# A minibinder against Bacillales sigma-70

The target is RNA polymerase subunit sigma-70 from Bacillales, possibly a single domain of it.

Target sequence: MEMDEVIARVKNGEEHYFAHVIKHYEQKVFSTVLRIVRNRTVAEDIVQDIFIKVYYSLHKYKKTGSFNAWLYRIVVNNCFDHLRKHKYQTTPIDIEVTDSRFPEKILLLREKNEQLEQLLQQLDETEYFVLLLKYVNGLSYDEIGHVLQISLNDVRNKLHRSKRKLRSIGTTKGGFYYEM

Starting binder: MFRKKFEELEKRLEELFEKGNYNAVLLSQIDFFDILEENEDDPEAKELLEELRDLFEKYIEKIEEKR

Backbone model:
């Protein structure tokens, strides 16, 4: 059953079809949220809030638009609202995260992720998010622009730059591309 | 036709990941996304797009977990 049909049935009062929306999106939404807030417990709470908002705001979604873009705008807005609120409240990191008893654990985390950090540090936050929204969440360029509130040209430039950075960091052979 | 190339990609990704060439792991999949998207009228390509999205996220998670 296509997602547009599922949404139409929910709007017609067949509420049990909303479980199909949750099942279809929950893992990708959770992954997206977790990558933004970087705290599993917080991510679980935000995801719950997101789907509650989606359910009660569904009447505002216009069938002529993209449900993906509409949904991921709610996702991103809720994540950034959370980050803004907690910007002025000490994060869990400020509370005993740097306990001197665990220098060994901190070293292990850094060593384990050294190559990955080098890979991802070259991408700015927007470049990384554009790449994920495109290839993990399946959004089009227009949809990404609506979600992140940037121009279509900015989306294209961010994606192009992210691909170029990935090529410049990790190419050990001269371009090993799949031939169709 | 696309299924066979996807299976070849899967084998290559295993090799690239074991070598620690994480940029190539991601880039090879991104290039294959572009090929499939250019052919999304083909039902096989459309089905593989969803499988590739899952595979891409799996490798991001594996890279994040790597020692």

All structures and binding outcomes here are computational predictions, and none has been measured.

## The start of helix 2

Carrying N23A/E37D/R53S, the binder is predicted to bind worse than the parent sequence, here the starting design. Its Asn23 lies against target Leu119, Leu166, Ile169 and Gly170 and hydrogen bonds to the Leu166 backbone; alanine keeps only Leu166 and Ile169. Shortening Glu37 costs the salt bridge to target Lys134. On helix 3, Ser53 trades arginine's packing for hydrogen bonds to target Lys28 and the backbone of Tyr135 and Val136. The pose shifts too, so no single swap can be blamed.

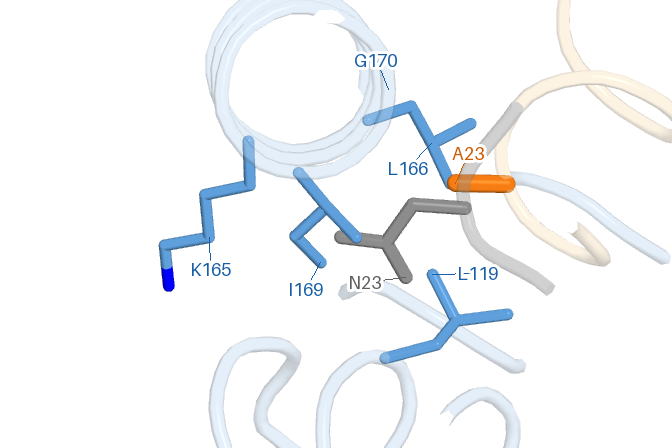
The N23A site with target Leu119, Leu166, Ile169 and Gly170; in the close-ups, old side chains are gray, new ones orange and target residues blue. These views use one predicted model apiece and draw its polar contacts as dashes; the text counts only contacts that most of the models share.

According to the prediction, the N21I/N23D mutant binds worse than the parent sequence. Ile21, in a binder loop, only grazes target Phe176. Asp23 keeps target Ile169 and hydrogen bonds to the Gly170 backbone, but leaves Leu119 and Leu166. A charge may be unwelcome among these nonpolar side chains.

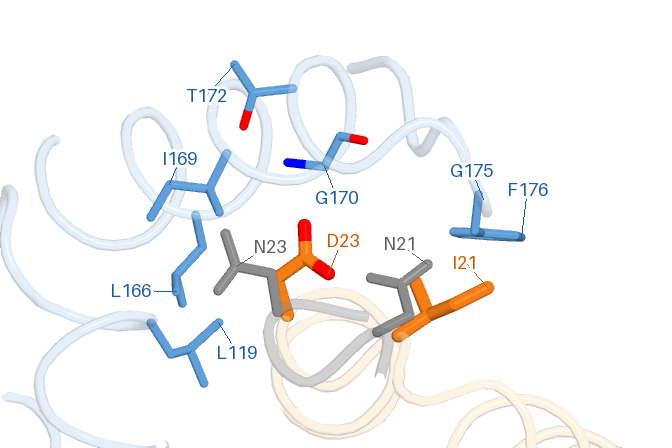
N21I and N23D near target Leu119, Leu166, Ile169, Gly170 and Phe176.

## Helix 3 opposite target Arg35 and Val136

The computed call for F2Y/F56Y/E57L is a large loss of binding. Binder position 2 stays off the interface. Phe56 sits against target Leu131, Tyr135 and Val136, and the more polar tyrosine loses Leu131. Glu57 hydrogen bonds to target Ser31 and pairs with Arg35, whereas leucine merely rests against Ser31. The binder's Asp54 also loses its salt bridge to target Lys28, so nonpolar and charged contacts suffer together.

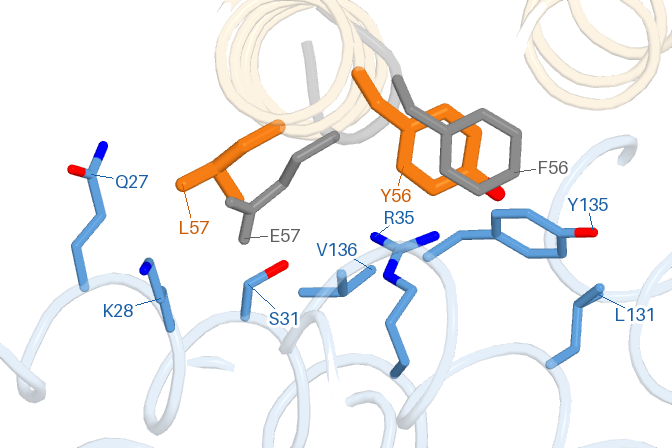
F56Y and E57L with target Ser31, Arg35, Leu131, Tyr135 and Val136.

With E57W/I63M, modelled binding appears diminished. Met63 meets target Leu116 just as isoleucine does. Trp57 keeps target Val136 but gives up Ser31 and Arg35, while binder Asp54 and Phe56 let go of target Lys28 and Leu131. The missing carboxylate is the likelier culprit.

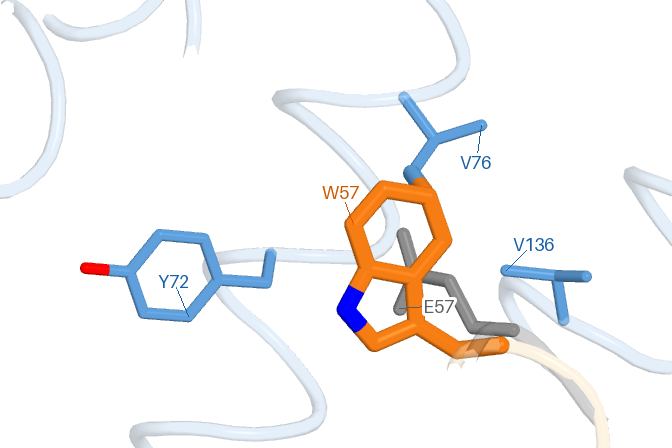
E57W with target Tyr72, Val76 and Val136, the old binder laid onto the new pose.

## Contacts across both helices

The F2L/I30A/E65D mutant is expected to bind less strongly than the parent sequence. Binder positions 2 and 65 make no lasting contact before or after. Ala30, on helix 2, still touches target Tyr135 and Lys163, though with much less surface to offer than isoleucine. On helix 3, Ile63 loses target Leu116 and Glu64 loses Arg35. Looser packing is plausible, but the swaps cannot be separated.

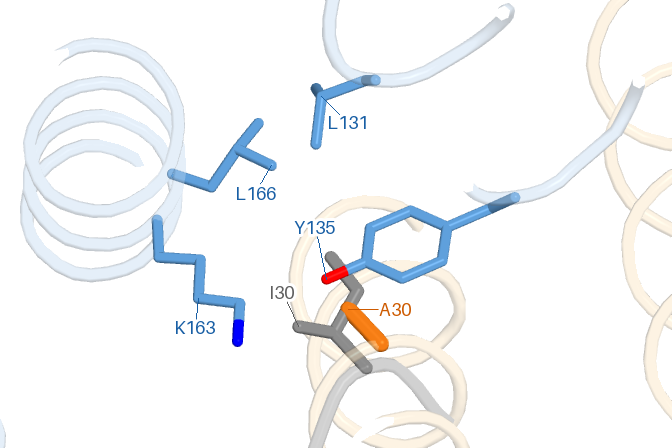
I30A among target Leu131, Tyr135, Lys163 and Leu166.

Carrying N23E/E57F, the binder is predicted to bind far worse than the parent sequence. Glu23 finds a salt bridge to target Lys173 but forfeits Leu119, Gly170 and the backbone hydrogen bond to Leu166. Phe57 only brushes target Val136 and cannot replace glutamate's polar contacts. The pose moves, and binder Asp54 and Phe56 again lose target Lys28 and Leu131.

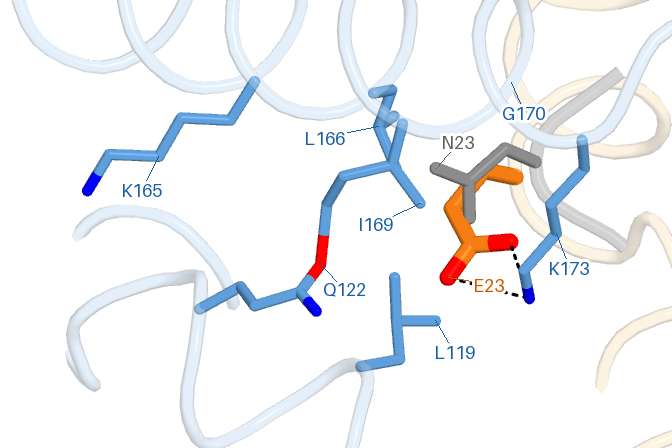
N23E with target Leu119, Leu166, Ile169, Gly170 and Lys173.

The prediction has R53L/E57Q binding worse than the parent sequence. Leu53 keeps arginine's contacts with target Tyr135 and Gly138 but not Val136. Gln57 preserves the hydrogen bond to target Ser31, yet loses Val136 and the Arg35 salt bridge, and neighbouring Phe56 slips off target Leu131. Glutamine is nearly the shape of glutamate, which suggests that the charge matters, although the leucine confounds the comparison.

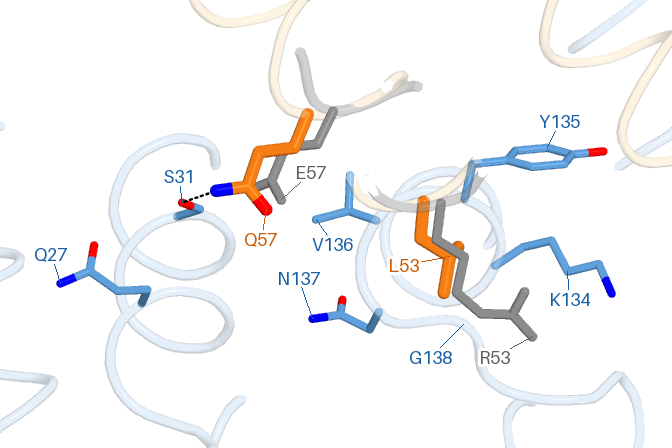
R53L and E57Q with target Ser31, Tyr135, Val136 and Gly138.

For F33K/E64A, the computed call is a large loss, and the binder can no longer be placed reliably. In the parent sequence, Phe33 lies against target Tyr135 and Glu64 pairs with target Arg35. The swaps remove an aromatic contact and an acid while adding a positive charge, probably a poor combination for a surface rich in lysine and arginine.

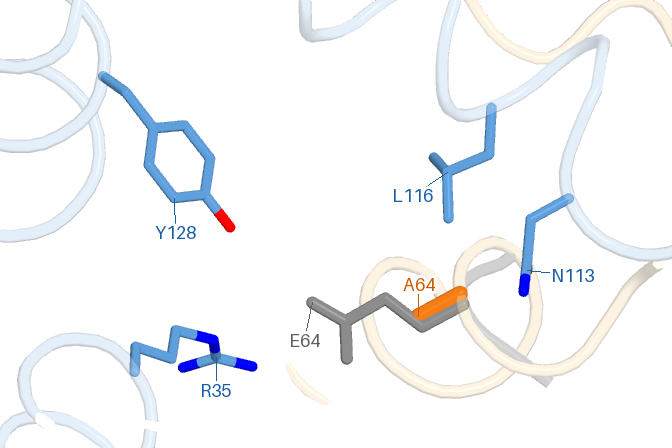
E64A with target Arg35, Asn113, Leu116 and Tyr128, the mutant laid onto the earlier design's pose.

## The C-terminal tail

With E65N/K66A, predicted binding appears enhanced, and this mutant becomes the parent sequence. Neither Glu65 nor Asn65 engages the target, and alanine removes only a glancing contact between Lys66 and target Asn113. Binder Ile60 newly meets target Leu132, but the contacts at the swapped positions do not explain the gain.

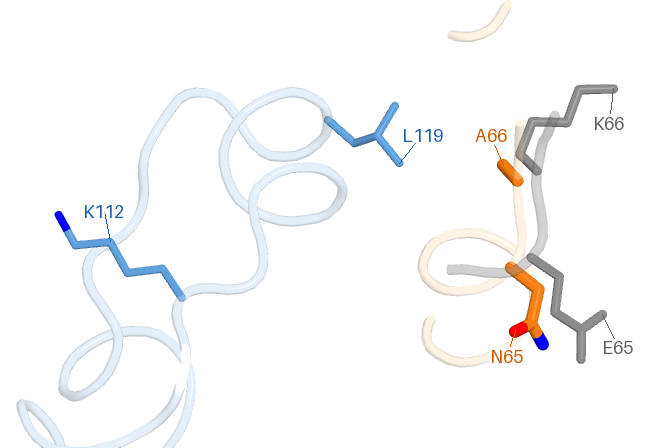
E65N and K66A, with target Lys112 and Leu119.

## The surfaces around target Leu166 and Tyr135

The L27V/R53L mutant is expected to bind far less strongly than the parent sequence, and yields no trustworthy complex. Leu27, on helix 2, normally rests against target Leu166 and Arg167, while Arg53 in this parent touches target Gly138 and hydrogen bonds to the Lys134 backbone. Leucine cannot make that side-chain bond, and valine is shorter and less suited to a helix than the leucine it replaces. Either swap could contribute.

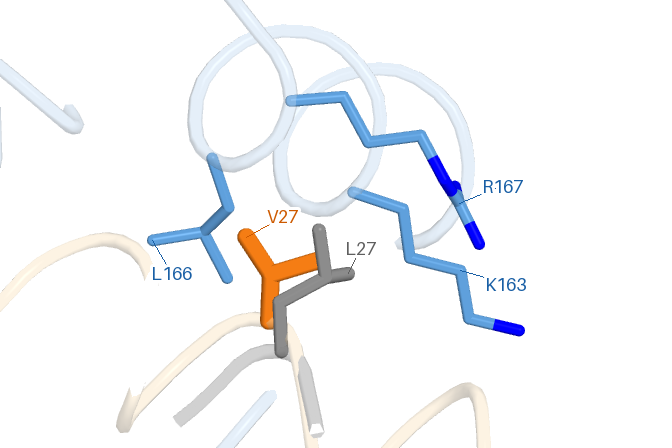
L27V with target Lys163, Leu166 and Arg167, the mutant laid onto the earlier design's pose.

Carrying L27Y/F33Y/R67Q, the binder is predicted to bind much like the parent sequence, which is retained. Tyr27 keeps target Leu166 and Arg167, Tyr33 keeps Tyr135, and Gln67 skims Gln115 as arginine does. Binder Asp34 gains a hydrogen bond to target Tyr135, while Glu61 loses a salt bridge to Arg35. Positions 27 and 33 both seem to have room for a tyrosine.

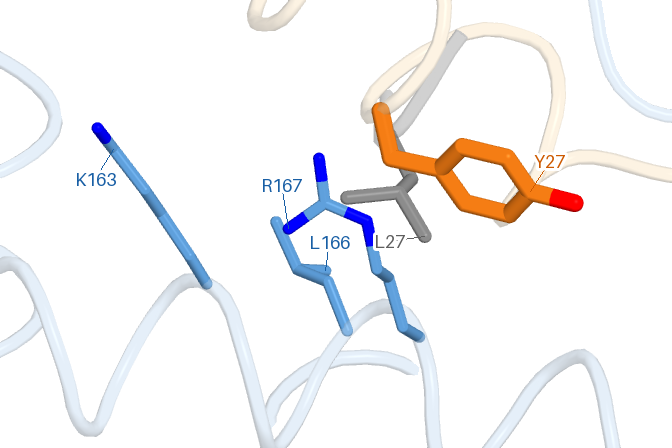
L27Y with target Lys163, Leu166 and Arg167.

According to the prediction, I30A/D34W/E57W binds far worse than the parent sequence, with no dependable binding mode. Alanine trims the side chain facing target Tyr135 and Lys163. The tryptophans replace Asp34, which pairs with target Lys163, and Glu57, which in this parent pairs with both Lys28 and Arg35. Losing an acid from each helix while adding so much bulk probably spoils the fit.

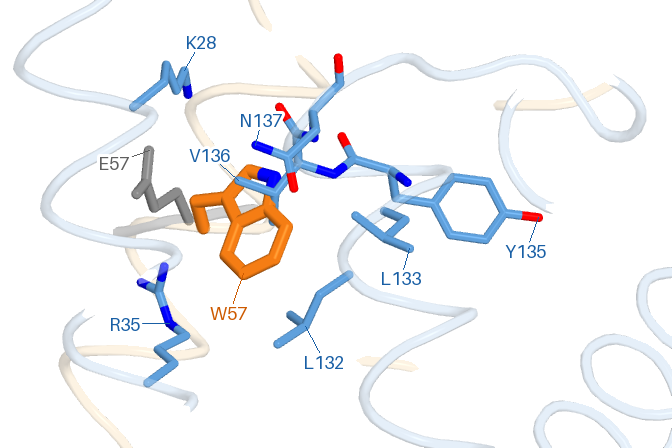
E57W with target Lys28, Arg35, Tyr135 and Val136, the mutant laid onto the earlier design's pose.

The computed call for I30M/R53L/E57D is a gain in binding, and all three swaps pass into the parent sequence. The long, flexible Met30 keeps target Tyr135 and Lys163 and also reaches Leu131 and Leu166. Leu53 gives up the hydrogen bond to the target's Lys134 backbone but covers Tyr135, Val136 and Gly138. Asp57 loses target Lys28 and Ser31 while holding Arg35 and Val136. Nearby, binder Phe33 picks up target Lys134 and Asp34 hydrogen bonds to Tyr135, though Glu61 and Glu64 lose polar contacts.

Fuller nonpolar packing with the charge at 57 preserved is a reasonable reading, but no swap is isolated. R53L also appears in two losing mutants, so its value may depend on its partners.

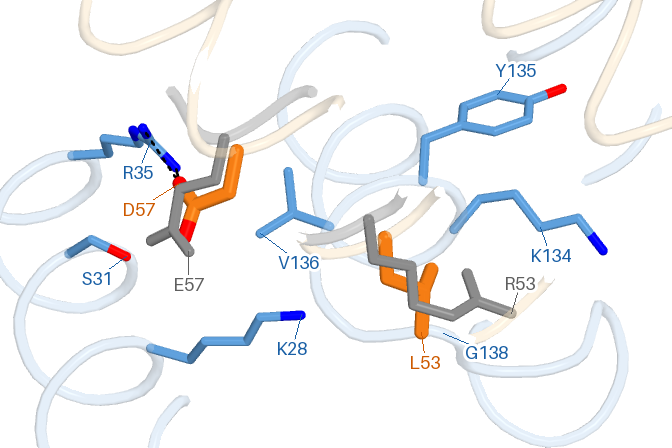
R53L and E57D with target Lys28, Ser31, Arg35, Tyr135, Val136 and Gly138.

With L27D/I60W/R67K, modelled binding appears greatly diminished, and no convincing arrangement emerges. Aspartate puts a short, charged group where Leu27 meets target Leu166 and Arg167. Tryptophan may crowd target Arg35, against which Ile60 lies. Arg67 has no lasting contact in this parent, so the other two swaps are the likelier causes.

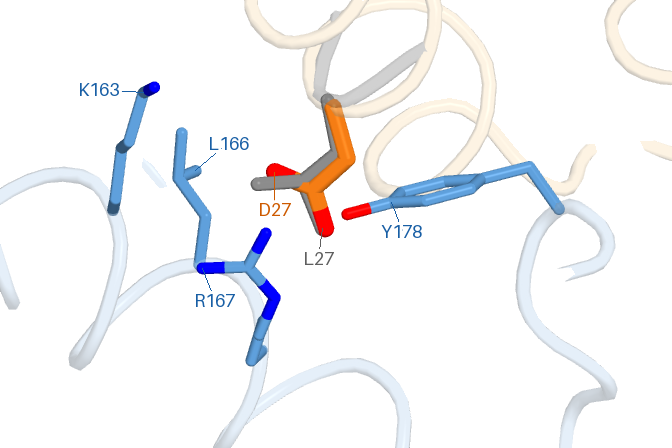
L27D with target Lys163, Leu166, Arg167 and Tyr178, the mutant laid onto the earlier design's pose.

The A24G/F33Y mutant is expected to bind about as strongly as the parent sequence, and is not carried forward. Gly24 drops alanine's faint touch on target Phe176. Tyr33 loses target Lys134 but stays against Tyr135, again suggesting that either aromatic ring serves here.

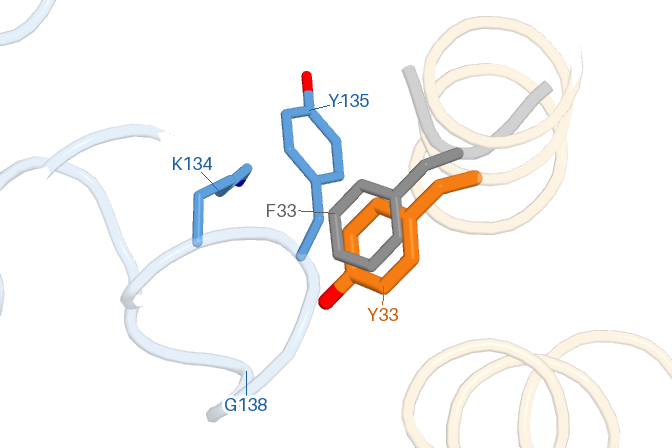
F33Y with target Lys134, Tyr135 and Gly138.

## What the target asks of a binder

The best design carries I30M/R53L/E57D/E65N/K66A. It is predicted to bind far better than the starting design, through a confidently modelled interface.

Final binder: MFRKKFEELEKRLEELFEKGNYNAVLLSQMDFFDILEENEDDPEAKELLEELLDLFDKYIEKIENAR

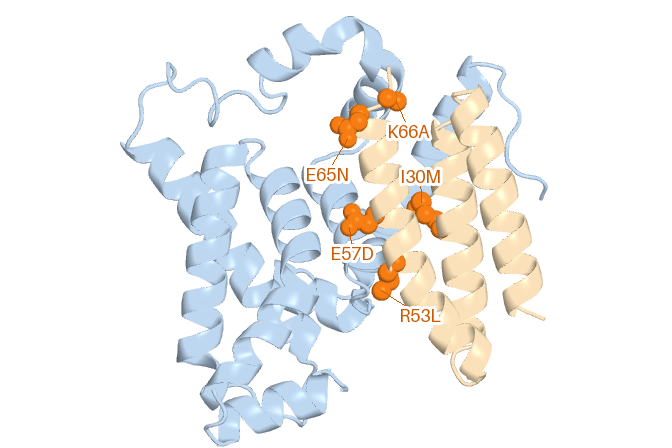
The whole final complex, with the target pale blue, the binder pale orange and the side chains that differ from the start as orange spheres.

The predictions favor a nonpolar centre built on binder helices 2 and 3. Met30, Phe33, Leu53 and Phe56 surround target Tyr135, between them also covering Leu131 and Val136, while Leu27 rests against target Leu166 and Arg167. Position 30 does best in the mutant with methionine, 27 accepts leucine or tyrosine, and 33 accepts phenylalanine or tyrosine.

Around that centre, they favor acids facing the target's basic residues. On helix 2, Asp31 pairs with target Lys163 and Arg167, Asp34 with Lys163, and Glu37 with Lys134. On helix 3, Asp54 pairs with target Lys28, and Asp57 and Glu64 with Arg35. The most consistent signal is at binder position 57, where every mutant lacking a carboxylate has weaker predicted binding.

Since the swaps always come in groups, the cautions are inferences. The predictions argue against valine or aspartate at binder position 27, alanine at 30, lysine at 33, tyrosine at 56, tryptophan at 34 or 60, and removing the acid at 64. Asn23 is also best kept: it is not among the final design's main contacts, but every mutant replacing it is predicted to bind worse.